The target is an interleukin family protein from Neognathae.

Target sequence: ARDPIRTLSILSYPHSLHKVKSSDRCCVTHHLFNFYIDKVFKHCKTEDSYVNRKISSIANSFLSVKRKLEQCHEQNKCMCGQESTEKFKQILVNYEGLNVTSAAIKSLGELDILLDWMEKSG

Starting nanobody, numbered sequentially along the chain: QVQLQESGGGLVQPGGSLRLSCAASGFTISSYAMSWVRQAPGEGREWVSSITKHLGLPWYADSVKGRFTIARDNVKNTLYLLMDSLKSDDTAVYYCAKTEYFFDDRYFDYWGQGTQVTVSS

The predicted pose of the binder on its target:
């Protein structure tokens, strides 16, 4: 039987990240990095130590990128328009609609969506 | 033309081990999330395991955690399922599948004939 997590994307429901305007890309990237750091990685502990070590490595890489974004004195240029702000609010609604462990595991699996979006946009 | 050729199944006793292979042609396996799905006689298809495209993170159904390992070899363009501690409930035809993203079951492709795994005492 299909898990409801598999039919409703946290990052893409109802609209793909590819609809984010290029002018909002900096802001959305910063919010998504914060989202993963603050809400996802700390709740993804599994019974597989290899997976746990990879999650820790990914979290450290996200922290490194976040620190670079925060050190840029042009942070006021990382402002989201209304549509992107609503998109991020929808991501949080989708996340909080599941129990925290399920939401975190699903969000970790959806990193491919974020990474594809960053690669194409980039 | 996309092709997936599963192999490595067979007859084994409970507690035994097998390694399944899925040779891919017509696409690069690291460009997709890859999955193993199985179907026992008279049953619907059951998701077994997946591996994500960018980070290679493995995921497993609860029924196989700790016993099965998914792996891929990007040089050989081949997906593997290493099965240990096999039980009679693992008897099924095993298929590999690709999708754009792990959590998007609308795009699962099943190619080839699958490979039969039979676990009997």
């Amino acid at each position: 039987a299909r898990d409801p997590i598999r039919t409703l994307s946290i990052l893409s429901y109802p609209h793909s990240l590819h609809k984010v305007k290029s002018s909002d890309r900096c802001c959305v990237t910063h919010h998504l990095f914060n989202f993963y750091i603050d809400k996802v990685f700390k709740h993804c502990k599994t019974e597989d130590s290899y997976v746990n070590r990879k999650i820790s490595s990914i979290a450290n890489s996200f922290l490194s990128v976040k620190r670079k974004l925060e050190q840029c004195h042009e942070q006021n240029k990382c402002m989201c328009g209304q549509e992107s702000t609503e998109k991020f609010k929808q991501i949080l609604v989708n996340y909080e609609g599941l129990n925290v462990t399920s939401a975190a595991i699903k969000s970790l699996g959806e990193l491919d969506i974020l990474l594809d979006w960053m690669e194409k946009s980039g | 033309q996309v092709q997936l050729q599963e192999s490595g199944g067979g007859l084994v006793q409970p507690g035994g081990s097998l390694r399944l292979s899925c040779a891919a042609s017509g696409f690069t396996i690291s460009s997709y999330a890859m999955s193993w799905v199985r179907q026992a006689p008279g049953e619907g298809r059951e998701w077994v395991s997946s591996i994500t495209k960018h980070l290679g993170l493995p995921w497993y159904a609860d029924s196989v955690k700790g016993r099965f390992t998914i792996a891929r070899d990007n040089v050989k363009n081949t997906l593997y399922l290493l099965m240990d501690s096999l039980k009679s409930d693992d008897t099924a035809v095993y298929y590999c599948a690709k999708t754009e993203y792990f959590f998007d079951d609308r795009y699962f492709d099943y190619w080839g004939q699958g490979t039969q795994v039979t676990v009997s005492s």

All structures and binding changes described here were predicted by computer rather than measured in the lab.

## Step 1: F102V

The mutation F102V, in the binder's CDR3 loop, was predicted to strengthen binding and was kept. Phe102 had only grazed target Arg6, whereas Val102 settled against target Gly109. Glycine leaves a shallow hollow on a helix, which a compact side chain may fit more easily than a ring.

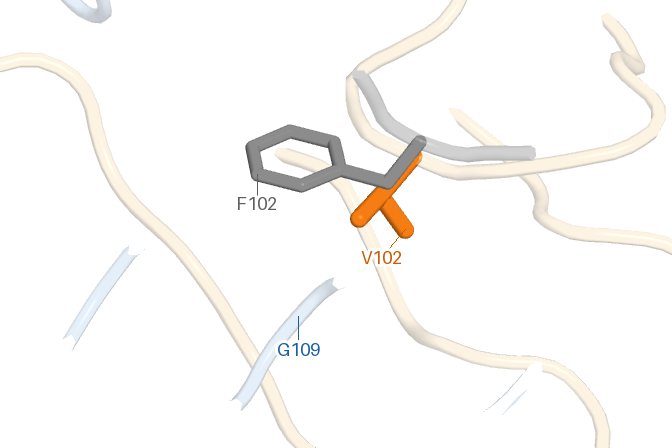
F102V beside target Gly109, with the old side chain gray, the new one orange and the target's residues blue. The close-ups each come from a single predicted structure, whose polar contacts are dashed; a bond that most other predictions lack is treated as absent in the text.

## Step 2: V102Y

Predicted affinity fell with V102Y, so valine stayed. Tyr102 still touched target Gly109, but binder Phe103 traded target Lys106 and Gly109 for Glu110 and Ile113, and binder Tyr101 lost its packing against target Asp116. A ring here apparently disturbed its neighbours.

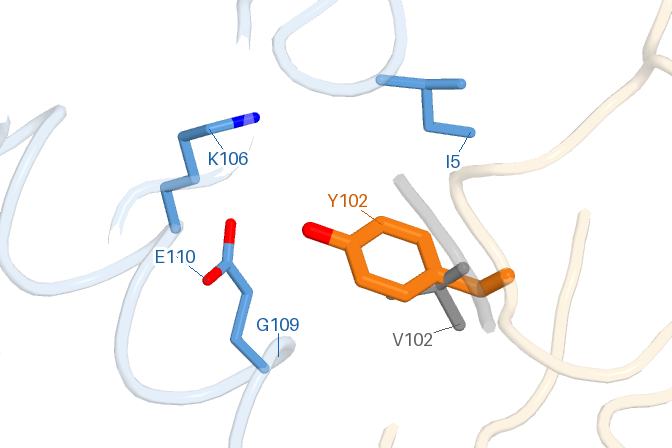
V102Y with target Ile5, Lys106, Gly109 and Glu110.

## Step 3: L55Q

In CDR2, L55Q sent computed binding sharply down. Leu55 had rested against target Ile58 and Leu115 and made a backbone hydrogen bond to target Lys54. The variant could not be placed reliably, perhaps because a polar amide is costly to bury among hydrophobic side chains.

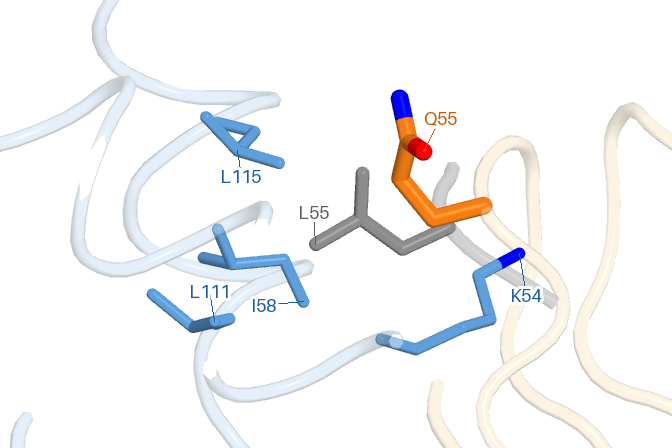
L55Q laid onto the earlier pose, with target Lys54, Ile58, Leu111 and Leu115.

## Step 4: Y101F

Removing a hydroxyl from CDR3 with Y101F was expected to reduce affinity. The ring still lay against target Asp112 and Ile113, but the hydrogen bond and packing with target Asp116 disappeared. This suggests that tyrosine was useful partly as a donor to that carboxylate.

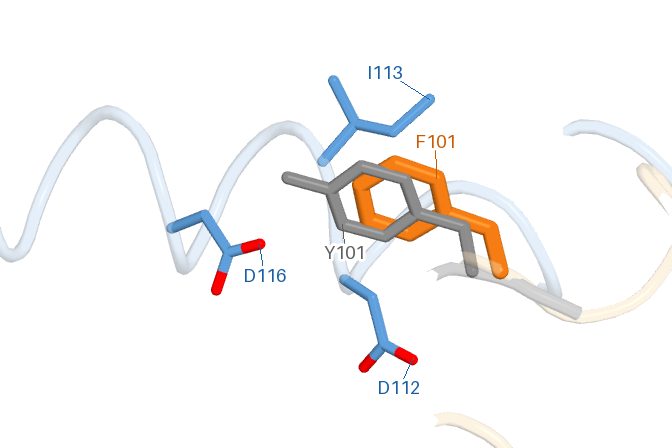
Y101F with target Asp112, Ile113 and Asp116.

## Step 5: H54T

The CDR2 mutation H54T was predicted to weaken binding. Thr54 kept contact with target Leu115 and hydrogen-bonded to target Asp112 and Lys54, but lacked histidine's bond to target Asp116. The binder also shifted, taking its Pro58 off target Val51. The new hydrogen bonds apparently did not offset these losses.

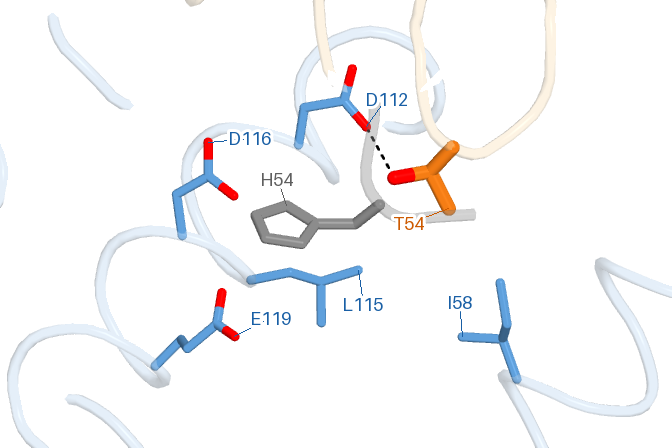
H54T with target Ile58, Asp112, Leu115, Asp116 and Glu119.

## Step 6: K53H

With K53H, predicted affinity fell steeply. Lys53 in CDR2 had formed a salt bridge with target Asp116, along with packing and a backbone hydrogen bond to target Asp112. Histidine is shorter and mostly uncharged, which may explain why no dependable complex emerged.

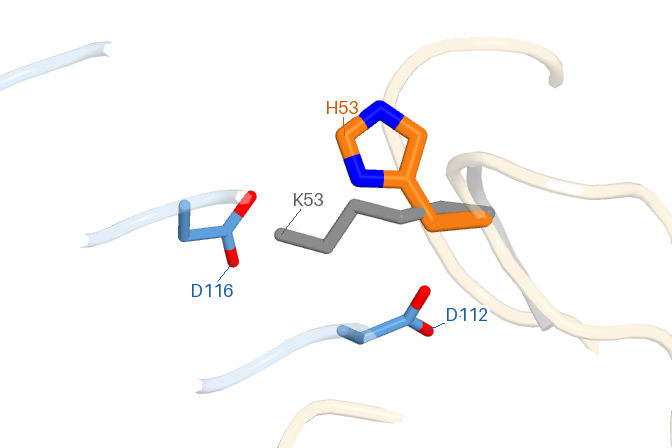
K53H with target Asp112 and Asp116.

## Step 7: L57Y

L57Y was predicted to be very harmful. This CDR2 leucine had nestled against target Lys54 and Leu108, and with tyrosine the binder's placement became uncertain. The larger, rigid ring may not have fitted between the target's helices.

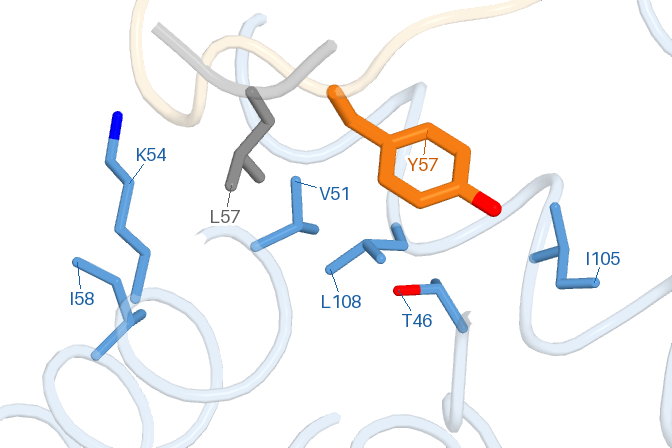
L57Y with target Val51, Lys54, Ile58, Ile105 and Leu108.

## Step 8: P58D

Computed binding went far down with P58D. Pro58 in CDR2 had leaned on target Val51, and the variant gave no trustworthy arrangement. Aspartate would both put a charge beside a hydrophobic residue and release proline's restraint on the loop, and either could have mattered.

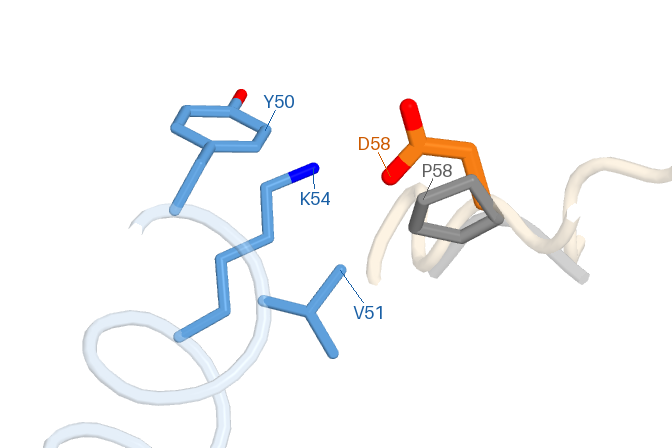
P58D with target Tyr50, Val51 and Lys54.

## Step 9: Y101N

Y101N was expected to reduce affinity greatly. Tyr101 had spanned target Asp112, Ile113 and Asp116, whereas the asparagine variant had no well-defined binding mode. Asparagine can donate hydrogen bonds, but probably lacked the ring's reach and packing surface.

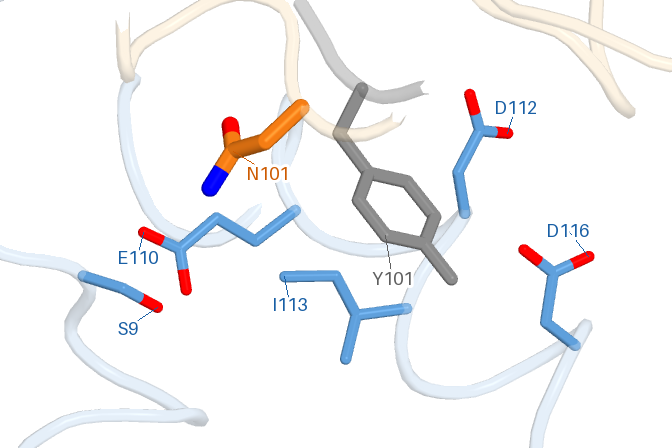
Y101N with target Ser9, Glu110, Asp112, Ile113 and Asp116.

## Step 10: K53G and Y101R

Together, K53G and Y101R were predicted to weaken binding severely. Both original side chains had engaged target Asp112 and Asp116. Arginine might seem suited to those acids, yet the complex could not be modelled with confidence. Neither mutation was tried alone, so their shares of the loss are unknown.

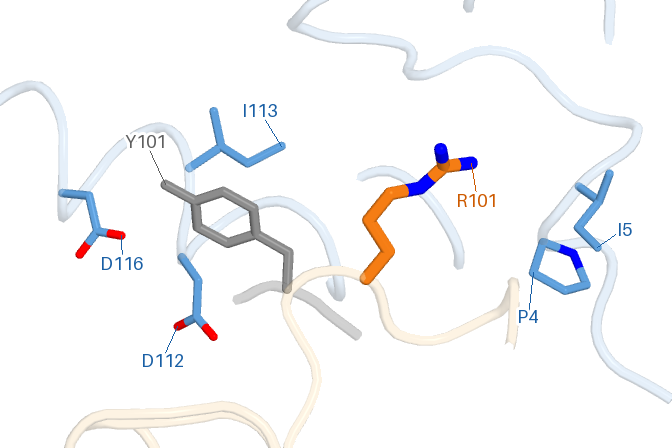
Y101R laid onto the earlier pose, with target Pro4, Ile5, Asp112, Ile113 and Asp116.

## Step 11: L57Y and F103Y

Pairing L57Y with F103Y made predicted affinity fall sharply. Leu57 had touched target Lys54 and Leu108, and Phe103 in CDR3 had covered target Lys106 and Gly109. No reliable placement was found, but L57Y alone had done the same, so this step says little about Tyr103.

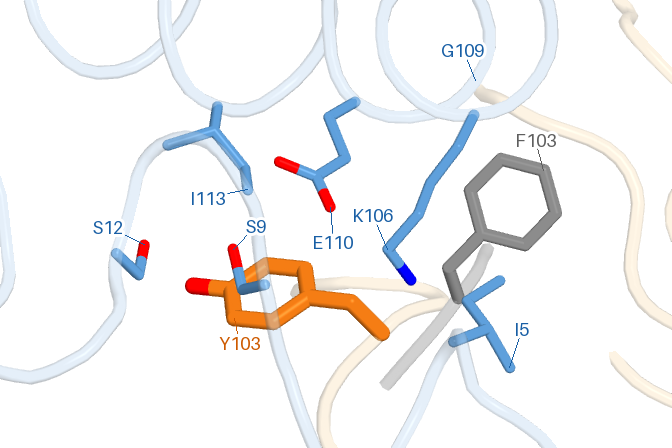
F103Y with target Ile5, Lys106, Gly109, Glu110 and Ile113.

## Step 12: G56I

G56I in CDR2 was predicted to be harmful, and the best design so far still carried only F102V. Like glycine, Ile56 merely brushed target Lys54, but the binder moved and its Tyr101 lost packing against target Asp116. The loop may need a backbone shape that glycine adopts easily.

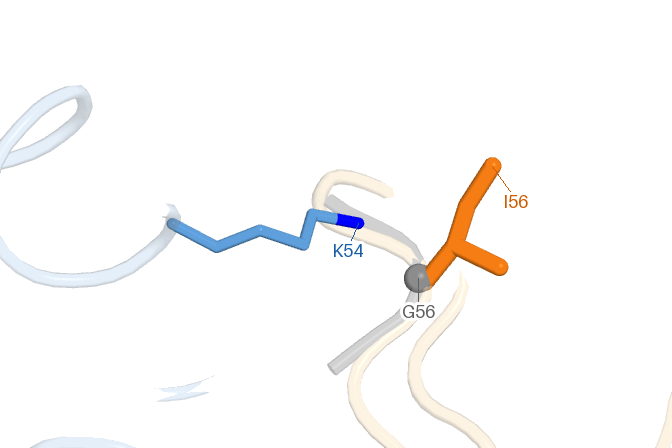
G56I with target Lys54.

## Step 13: W59F

Predicted affinity rose with W59F, which joined F102V in the best design so far. This CDR2 ring lay across target Ile105, Leu108 and Gly109 both before and after. The smaller aromatic seemed sufficient for that nonpolar patch, but the unchanged contacts do not explain the gain.

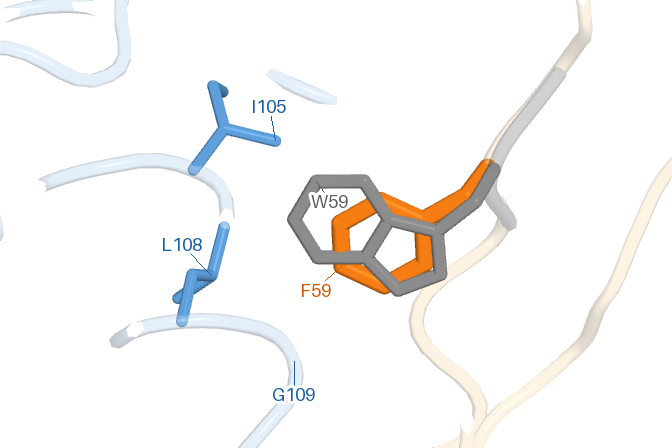
W59F with target Ile105, Leu108 and Gly109.

## Step 14: T52E and L55F

The CDR2 pair T52E and L55F was expected to enhance affinity, and both were carried forward. Thr52 had scarcely reached target Gly109 and Asp112, while Glu52 pressed against Asp112 despite their like charges. Phe55 preserved leucine's contacts with target Lys54, Ile58 and Leu115, consistent with a preference for hydrophobic side chains there.

Elsewhere, binder His54 exchanged its hydrogen bond to target Asp116 for one to Asp112, and binder Trp47 and Phe103 gained contact with target Ile5 and Pro4, respectively. The improvement cannot be assigned to either mutation alone.

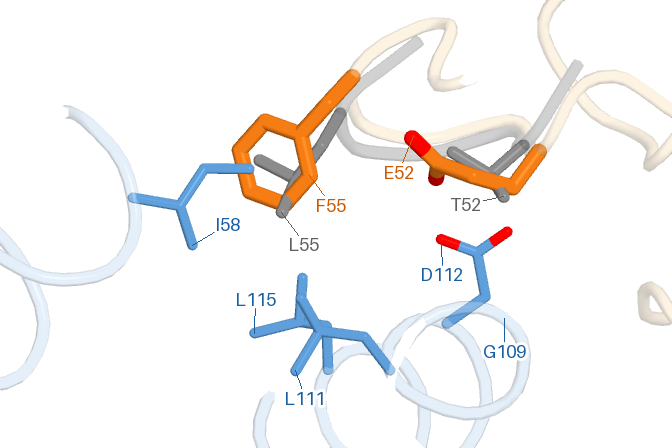
T52E and L55F with target Ile58, Gly109, Leu111, Asp112 and Leu115.

## Step 15: D104G

Against this new best design, computed binding went down with D104G. Asp104 in CDR3 had only skimmed target Ile5, and glycine made no lasting contact. Yet the binder shifted, its Val102 leaving target Gly109 and its Phe103 leaving target Pro4. Aspartate may have helped hold the loop's shape.

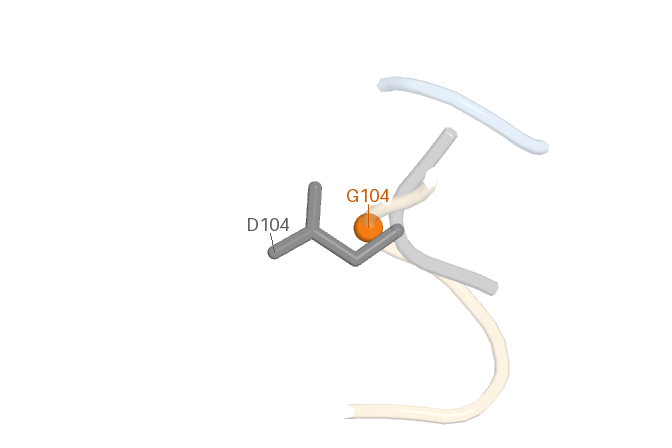
D104G, with no target residue close enough to draw.

## Step 16: D104L and D105F

Combining D104L and D105F was predicted to weaken binding greatly. Both CDR3 aspartates had lightly touched target Ile5. In a shifted complex, Leu104 met target Tyr13 and formed a backbone hydrogen bond with target Thr7, while Phe105 met target Pro4 and Arg6. Binder Lys53 and Tyr101, however, stopped packing against target Asp112. The new contacts seem to have displaced more valuable ones.

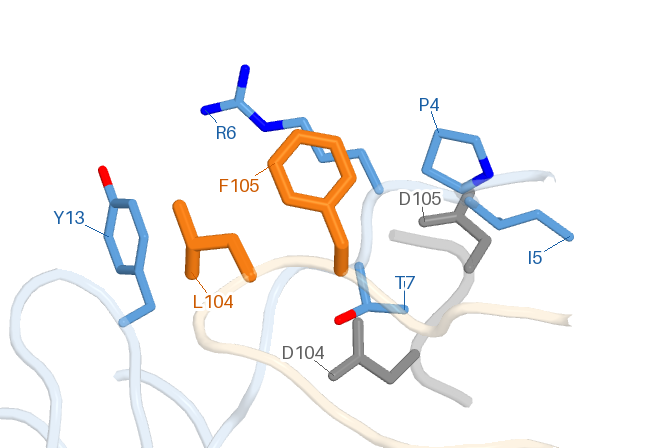
D104L and D105F, with the old binder laid onto the new pose, beside target Pro4, Arg6, Thr7 and Tyr13.

## Step 17: Y101L

Y101L brought a large fall in predicted affinity. Leu101 kept target Ile113 and reached Glu110, but gave up Asp112 and Asp116. Given the milder loss with phenylalanine on an earlier design, both the ring and its hydroxyl probably contributed.

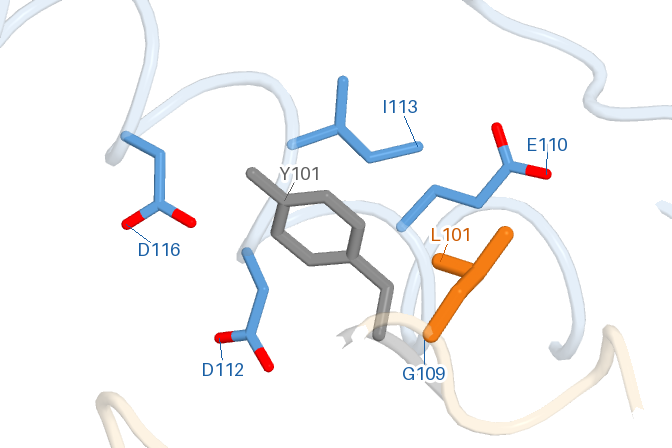
Y101L with target Gly109, Glu110, Asp112, Ile113 and Asp116.

## The design and its lessons

The best design overall came from step 14 and carried T52E, L55F, W59F and F102V. It was predicted to bind far better than the starting nanobody, with a confidently modelled interface.

Its sequence: QVQLQESGGGLVQPGGSLRLSCAASGFTISSYAMSWVRQAPGEGREWVSSIEKHFGLPFYADSVKGRFTIARDNVKNTLYLLMDSLKSDDTAVYYCAKTEYVFDDRYFDYWGQGTQVTVSS

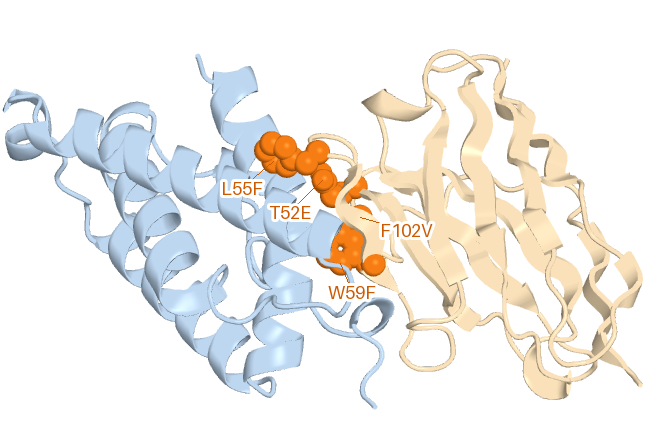
The whole final complex, with the target pale blue, the binder pale orange and side chains that differ from the start as orange spheres.

The predictions favor a binder that grips the target's helical surface from Ile105 to Glu119 with CDR2 and CDR3. At target Asp112 and Asp116, they favor a long positive side chain at binder position 53 and a hydroxyl-bearing ring at 101. Histidine was preferred to threonine at binder position 54, where it ended up hydrogen-bonded to target Asp112 and Glu119.

The nonpolar surface appears to want closely fitted hydrophobic partners: binder Phe55 on target Ile58 and Leu115, binder Leu57 on target Leu108, and binder Pro58 on target Val51. Around target Gly109, the favored binder had phenylalanines at 59 and 103 and a compact valine at 102. Its Glu52 is supported only in combination with Phe55.

In the binder, the predictions argue against glutamine at 55, aspartate at 58, tyrosine at 57, aromatic rings at 102, and replacing Lys53 or Tyr101. They also favor keeping Gly56 and Asp104, which hardly touched the target but may have positioned the residues that did.